# Tuning a nanobody against a methionine sulfoxide reductase

The starting design is a 123-residue nanobody that sits against the strands and neighbouring loops of its target, a sequence from the peptide methionine sulfoxide reductase of *Agrococcus jejuensis*. Every structure and change in binding described here comes from computation, not measurement.

Target: MHHDDLDALVDRVPLGWSRHDVDGRAWGLTRVDHAEGRSSTIEGEELGGTGRMSANVWRTASGTHLKPCEMPAEQVLAVLRALPTTD

Starting nanobody: QVQLVESGGGLVQAGGSLRLSCAASGATFRRRLMTWFRQAPGKEREFVAAVGWSSGGTTYLPSVKGRFTISRDNAKNTVYLQMSSLKPEDTAVYYCGGFFSSPDDPNVIKFYWGQGTQVTVSS

Backbone model:
């Protein structure tokens, strides 16, 4: 896990549903936070395509951890890394 | 054979309330988001609310925050949208949706929609 990037990657996804350009393709992502932001669920789909991503993210004292939902972590990370940075 | 069925829509006067339900069959919610979207004629679908696997995790479209409440009952495989202080601009077909494992291949997730339930708010 690339721990030094994960918080920044999650921060690119606003709460609720939002549309993003991911490598030239439109994606819809939904983010919900739990436990006052210590946990996040992010799920997404390529609009008009077959791309999917789903993961939980846990923020603990030992760091931030990605828990993909029935897919490889790189499938989730590839989408998150392609998101525009804020600012 | 994953199915989502919305119900509870109808005609209501502005200021009124409705409770929508979305029952899932063929799959369980578990650690998945469940979402309500809405679509008025000639417009793109619009996110309304999402609820996470924990009862405390919710997020809302800003224009409905404080008026709508999303909740879920995992034992009944059902998600709800309690709508109050309804306005004519809330008129739309409301859909619930979520990701579930495909019944044909449990390693594949797909996004499933219900057929929708009409909400009409008269002025």

Numbering runs sequentially along each chain, without an antibody scheme. In the binder's CDR1, L33 rests on target T30, V32, T41 and E43, with a backbone hydrogen bond to E43, while binder R32 forms a salt bridge with target E70. In CDR2, W53 lies against target H34 and W58 and hydrogen-bonds to target T41 and N56. The CDR3 residues F99, I109 and F111 together cover target E43, G44, E45, R52 and M71. From the framework, F37 and F47 meet target W17.

Each variant is built from the baseline, the best design so far, and compared with it.

## 1. L33I

The interface after L33I is predicted to be far less stable. Leucine nestles among target T30, V32, T41 and E43, but with isoleucine no reliable pose emerges. The isomers differ in where they branch, so this site may be sensitive to shape, at least in the starting background. The baseline stays.

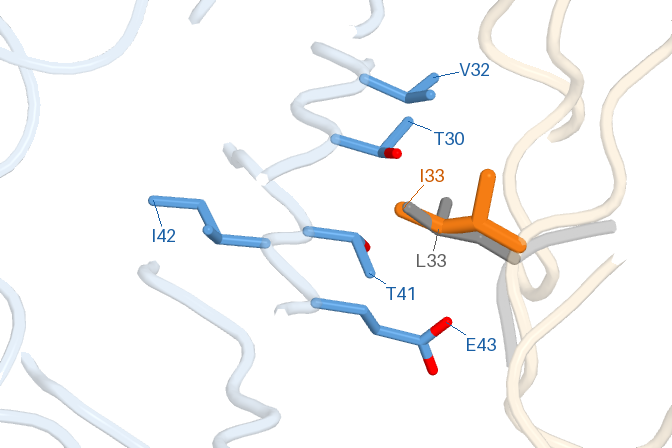
Binder mutation L33I near target T30, V32, T41 and E43, with the old side chain gray, the new one orange and target residues blue. These views use one predicted model apiece and draw its polar contacts as dashes; the text follows the consensus of the predictions, so the two can differ.

## 2. L33I, G57L and S101P

Together, L33I, G57L and S101P sharply lower predicted affinity. The complex has no dependable placement. Leucine adds bulk where binder G57 grazes target V32, D33 and H34, and proline removes the hydroxyl of binder S101, which hydrogen-bonds to target E70. Since L33I already loses the pose alone, little can be learned about its companions.

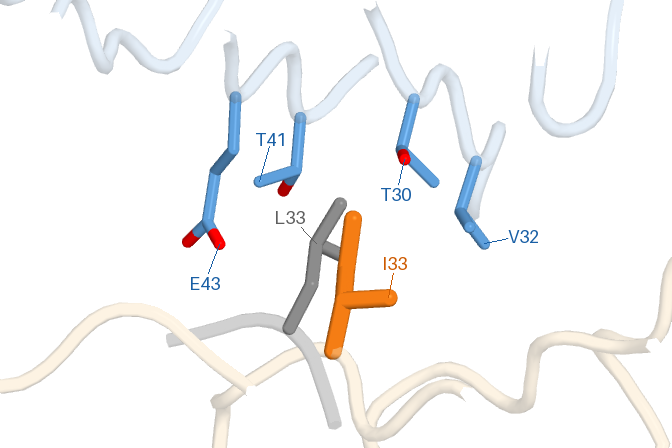
L33I beside target T30, V32, T41 and E43.

## 3. G57K and F99I

Benchmarked against the baseline, the G57K and F99I variant ranks far lower for predicted binding. Its position on the target is uncertain. Lysine puts a long, charged chain where glycine had none, while isoleucine replaces a ring spread over target E43, G44, E45 and R52. Either change could be responsible.

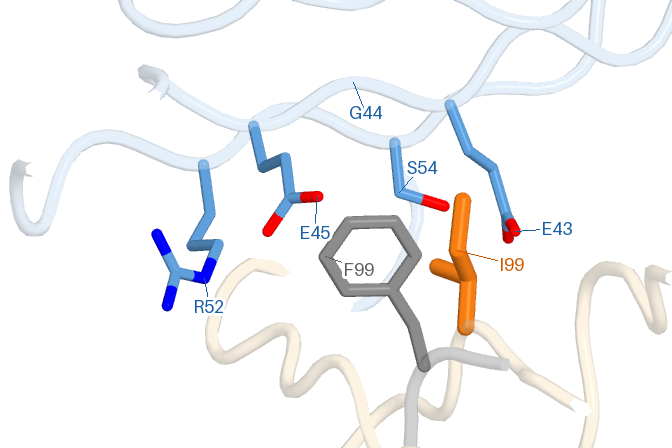
F99I, laid onto the earlier design's pose, near target E43, G44, E45 and R52.

## 4. L33I and F111Y

Applied together, L33I and F111Y are predicted to benefit binding. Binder I33 now keeps the packing and backbone hydrogen bond that leucine had, and Y111 lies on target E45 as phenylalanine did. Binder T59 gains contact with target L15, while binder S54 leaves target H34.

Only F111Y separates this design from variant 1, so tyrosine makes the difference when isoleucine is present. Its hydroxyl may suit the acidic surroundings, although no new hydrogen bond appears. Both mutations enter the baseline.

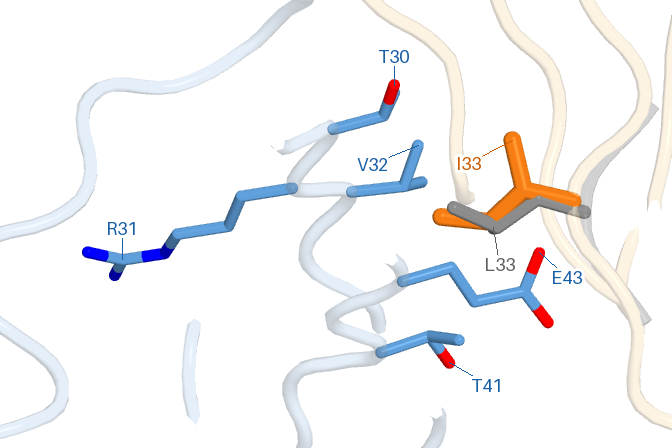
L33I among target T30, R31, V32, T41 and E43.

## 5. T35S, G57K and I109A

With T35S, G57K and I109A, predicted affinity falls steeply. No trustworthy pose remains. Binder T35 only brushes target T30, but I109 leans on target R52 and M71, and alanine removes most of that nonpolar surface. Lysine again replaces binder G57, so the loss cannot be assigned to one position.

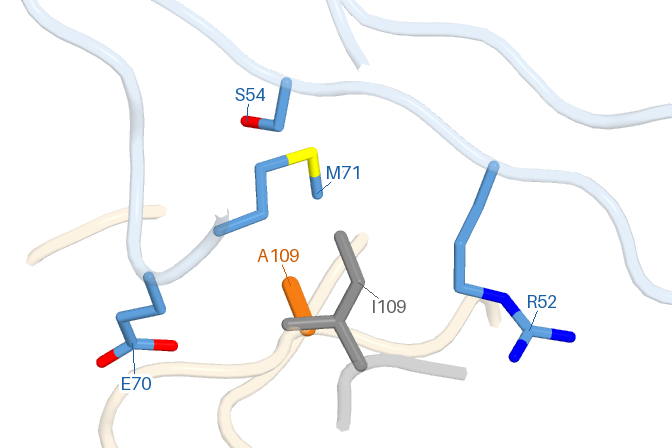
I109A, laid onto the earlier design's pose, near target R52, E70 and M71.

## 6. G56N, F99L and K110R

After G56N, F99L and K110R, the modelled interface is more stable. Binder L99 retains target E43 and R52 but gives up G44 and E45. Binder N56 has no lasting contact, and R110, like the lysine before it, merely skims target R52. Binder T59 also loses target G16, and I109 loses target M71.

These contacts do not explain the gain, and no mutation can take individual credit. All three are carried forward.

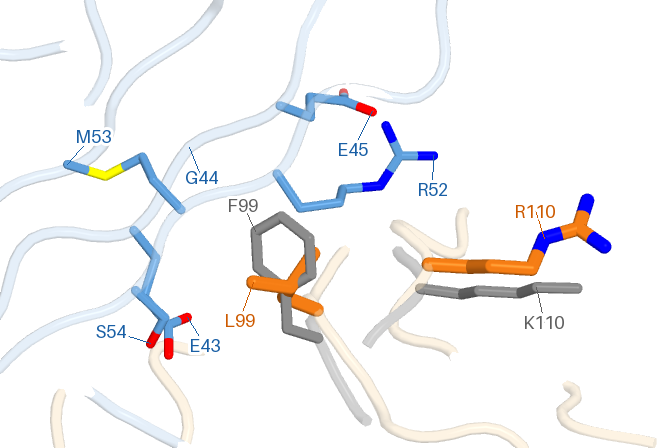
F99L and K110R near target E43, G44, E45 and R52.

## 7. I33L and L99F

The reversions I33L and L99F lower predicted affinity. Binder L33 makes the same contacts as isoleucine, and F99 reaches target G44 again. Binder I109 recovers target M71 and T59 trades target L15 for G16, but binder R32 loses a salt bridge that it makes to target E43 in the baseline. That loss may outweigh the recovered packing. The baseline keeps I33 and L99, favored here as a pair.

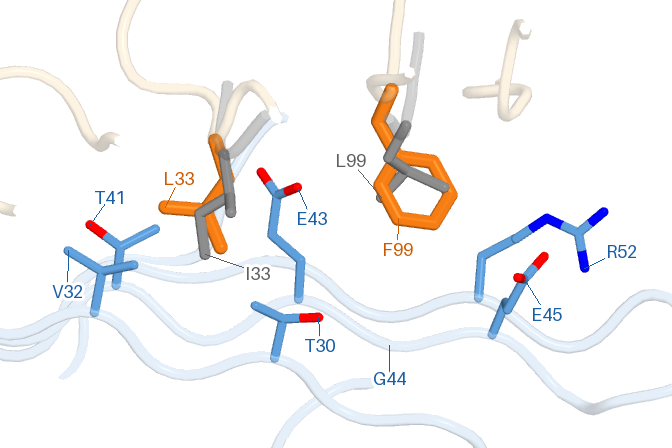
I33L and L99F beside target T30, V32, T41, E43, G44 and R52.

## 8. G52S

Set against the baseline, G52S ranks far lower for predicted binding. Binder G52 lightly touches target V32 and H34, and serine makes similarly faint contact with V32 and T41. The larger change is next door: binder W53 loses its hydrogen bond to target H34 and its packing against target W58. Binder T59 also leaves target L15. Even a small side chain here seems to unseat the tryptophan.

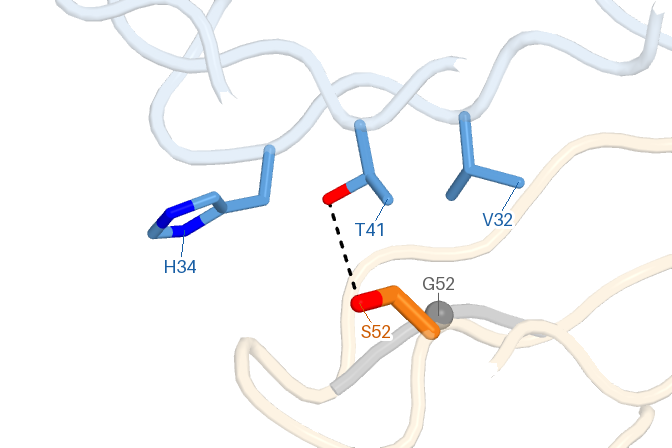
G52S near target V32, H34 and T41.

## 9. T59S and R110Y

The pair T59S and R110Y is predicted to be detrimental to binding. Binder S59 lacks threonine's methyl group and exchanges packing on target L15 for a hydrogen bond to the backbone of target G16. Binder Y110 remains marginal to target R52. The new bond may be a poor trade for nonpolar contact, although the charge removed at position 110 could also matter.

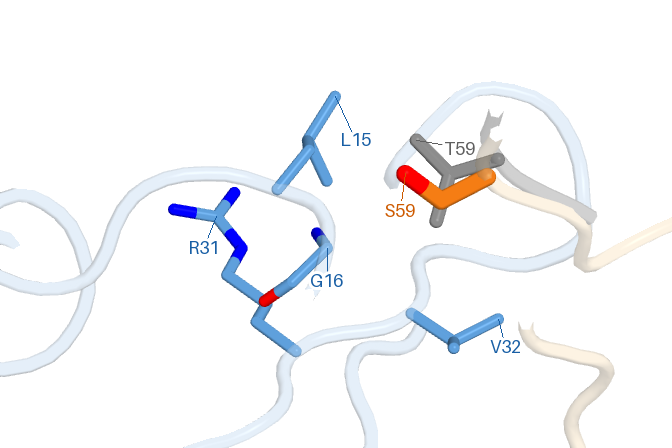
T59S beside target L15, G16, R31 and V32.

## 10. G57T

When the binder carries G57T, its predicted affinity drops sharply. The pose becomes unreliable, this time with no other mutation involved. Glycine may be needed to fit close to target V32, D33 and H34, or to adopt a backbone shape that other residues resist. Either reading also fits the earlier leucine and lysine variants.

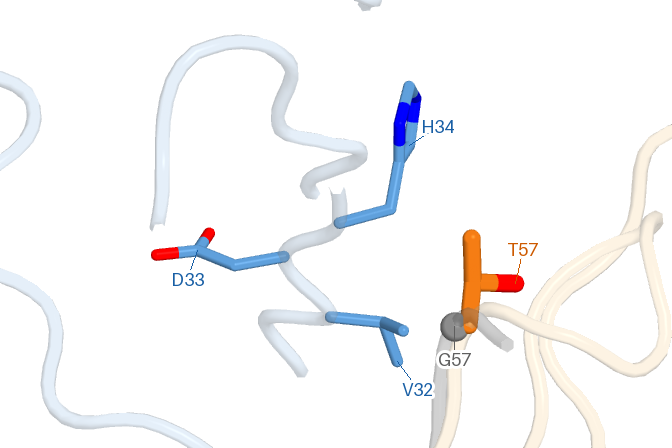
G57T beside target V32, D33 and H34.

## 11. I33S and Y111R

The interface after I33S and Y111R is expected to be much less stable. The binder finds no convincing placement. Serine withdraws the hydrocarbon that covers target T30, V32 and T41, and arginine removes the ring lying on target E45. Arginine could in principle pair with that glutamate, but any such attraction does not rescue the combination.

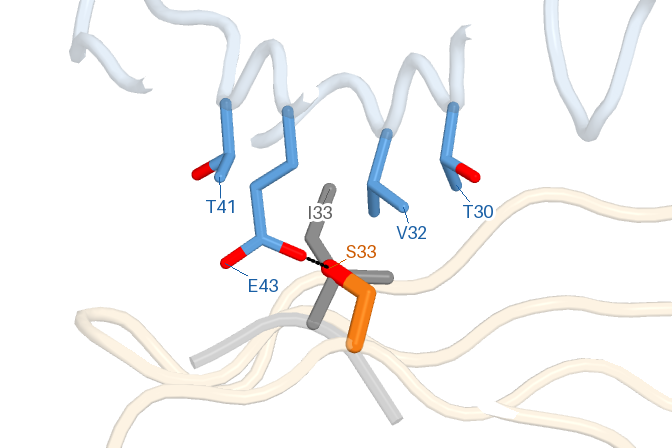
I33S among target T30, V32, T41 and E43.

## 12. R30K

R30K leaves predicted affinity about the same. Neither arginine nor lysine at this binder position holds a persistent contact with the target, and the positive charge is preserved, so indifference is understandable. The baseline retains R30.

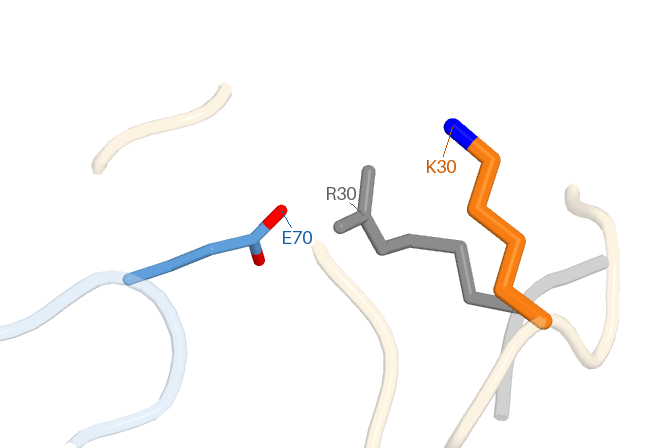
R30K with target E70.

## 13. I33T, G57E and T59F

Compared with the baseline, the I33T, G57E and T59F variant ranks much lower for predicted binding. No pose is well supported. Threonine keeps isoleucine's branching but is smaller and more polar. Glutamate replaces glycine near the like-charged target D33, and phenylalanine demands more room beside target L15. Their effects cannot be separated.

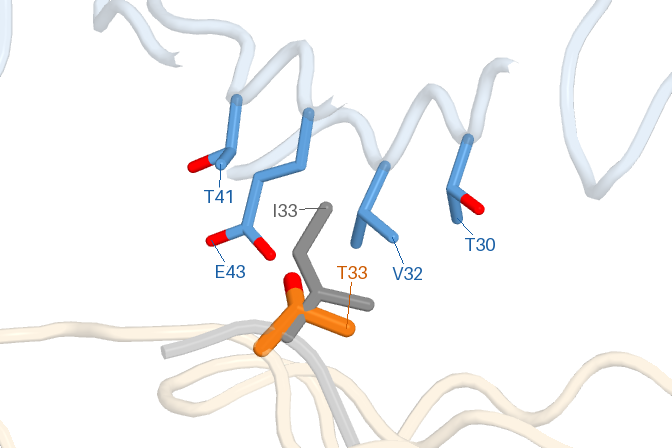
I33T near target T30, V32, T41 and E43.

## 14. G52N

G52N is predicted to be highly detrimental to binding. Asparagine gains a hydrogen bond to target T41, where glycine only grazed V32 and H34, and binder S55 now meets target H34. However, binder W53 loses its hydrogen bond to H34 and its packing on both H34 and W58. As with serine, the likely cost is a displaced tryptophan, which the new bond does not repay.

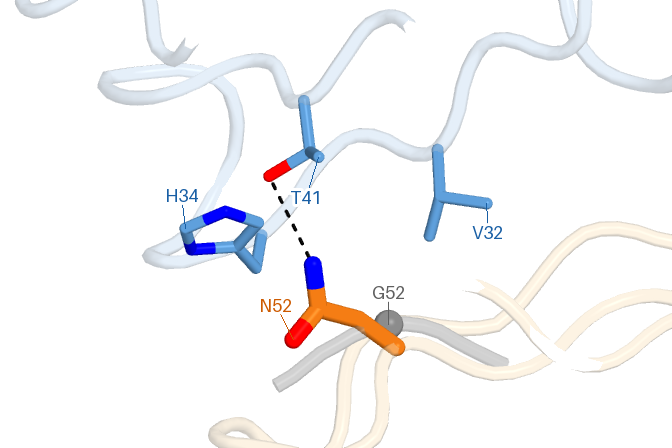
G52N near target V32, H34 and T41.

## 15. I33K

With I33K, predicted affinity falls a long way. Lysine might seem a natural partner for target E43, yet the binder has no reliable pose. Isoleucine also covers target V32, T30 and T41, and that partly nonpolar patch probably accommodates a charged group poorly.

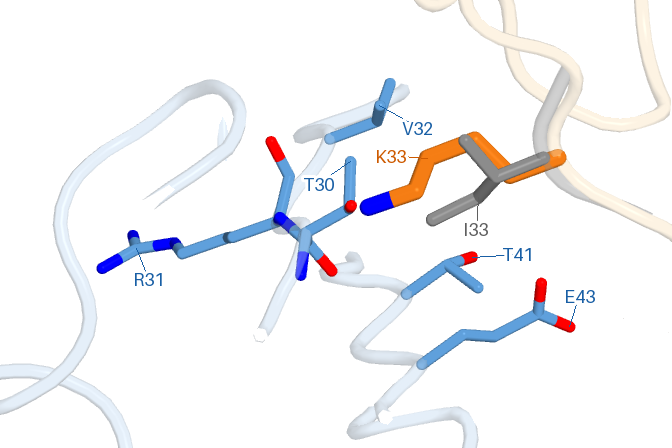
I33K, laid onto the earlier design's pose, near target T30, V32, T41 and E43.

## 16. R32H

The interface after R32H is predicted to be more stable. Binder R32 forms salt bridges with target E43 and E70, whereas histidine hydrogen-bonds to both and also rests against E43. Binder I109 regains target M71, although binder S101 loses its hydrogen bond to target E70. A compact ring may satisfy the glutamates while fitting more closely than flexible arginine. H32 joins the baseline.

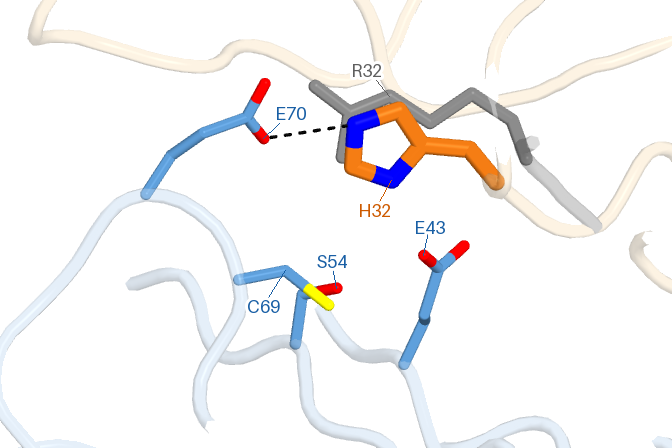
R32H beside target E43, S54, C69 and E70.

## 17. I33T, G57P and T59R

Combining I33T, G57P and T59R greatly lowers predicted affinity. The placement again becomes uncertain. Threonine reduces the nonpolar surface at binder position 33, proline constrains the backbone at 57, and arginine adds bulk and charge where binder T59 now only skirts target L15, G16, R31 and V32. None is isolated, though the result agrees with the other replacements of binder G57.

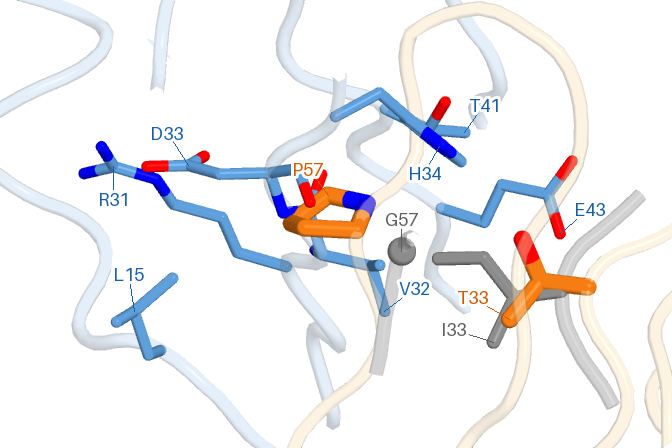
I33T and G57P, laid onto the earlier design's pose, near target V32, D33, H34, T41 and E43.

## 18. H32Y and L99Q

Relative to the baseline, the H32Y and L99Q variant ranks far lower for predicted binding. Binder Y32 still lies on target E43 and hydrogen-bonds to E70, but lacks histidine's bond to E43. Binder Q99 exchanges leucine's packing on E43 for a hydrogen bond to the backbone of target G44. Binder I109 also comes away from target E70 and M71. The pair appears to loosen this whole patch, and the baseline stays.

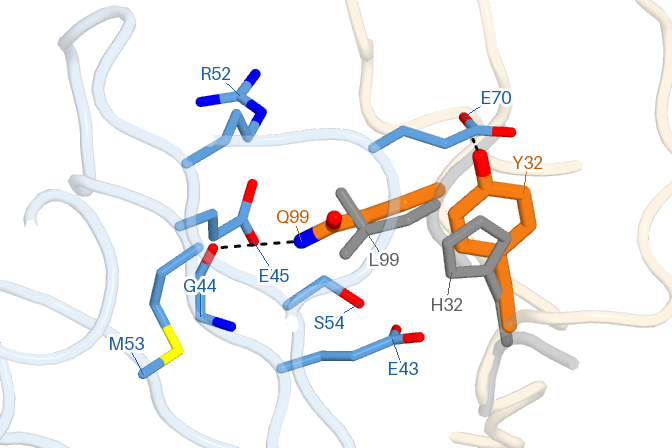
H32Y and L99Q near target E43, G44, R52 and E70.

## What the predictions favor

The best design is variant 16, carrying R32H, L33I, G56N, F99L, K110R and F111Y. Its modelled interface is confident, and its predicted binding is far better than that of the start.

Final nanobody: QVQLVESGGGLVQAGGSLRLSCAASGATFRRHIMTWFRQAPGKEREFVAAVGWSSNGTTYLPSVKGRFTISRDNAKNTVYLQMSSLKPEDTAVYYCGGLFSSPDDPNVIRYYWGQGTQVTVSS

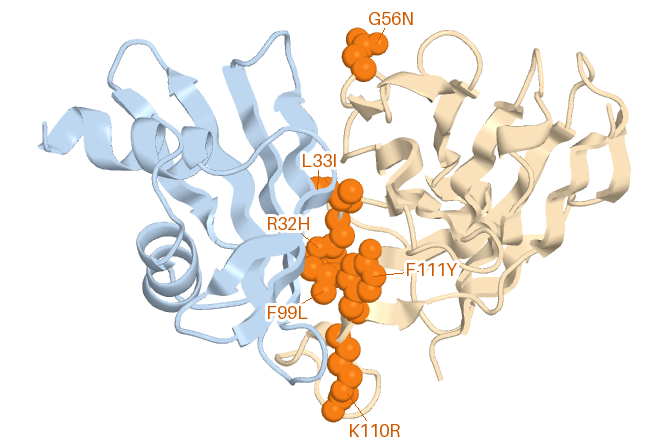
The final complex, with the target pale blue, the binder pale orange and side chains that differ from the start as orange spheres.

The predictions favor a branched, nonpolar residue at binder position 33 to cover target T30, V32, T41 and E43. Isoleucine serves when tyrosine occupies binder position 111, against target E45. At binder position 32, histidine is preferred to arginine for engaging target E43 and E70. Binder L99 adds packing on E43, and I109 spans target R52, E70 and M71, although neither position is tested alone.

Elsewhere, the modelled interface relies on aromatic rings: binder W53 against target H34 and W58, and the framework's F37 and F47 against target W17. These are never mutated, but W53 appears to need glycine beside it at position 52.

The changes to avoid are side chains in place of binder G52 or G57, and small polar or charged residues at binder position 33. A new hydrogen bond is not enough to justify a mutation: on this target, the variants that gain one at binder position 52, 59 or 99 also give up packing, and all are predicted to bind less well.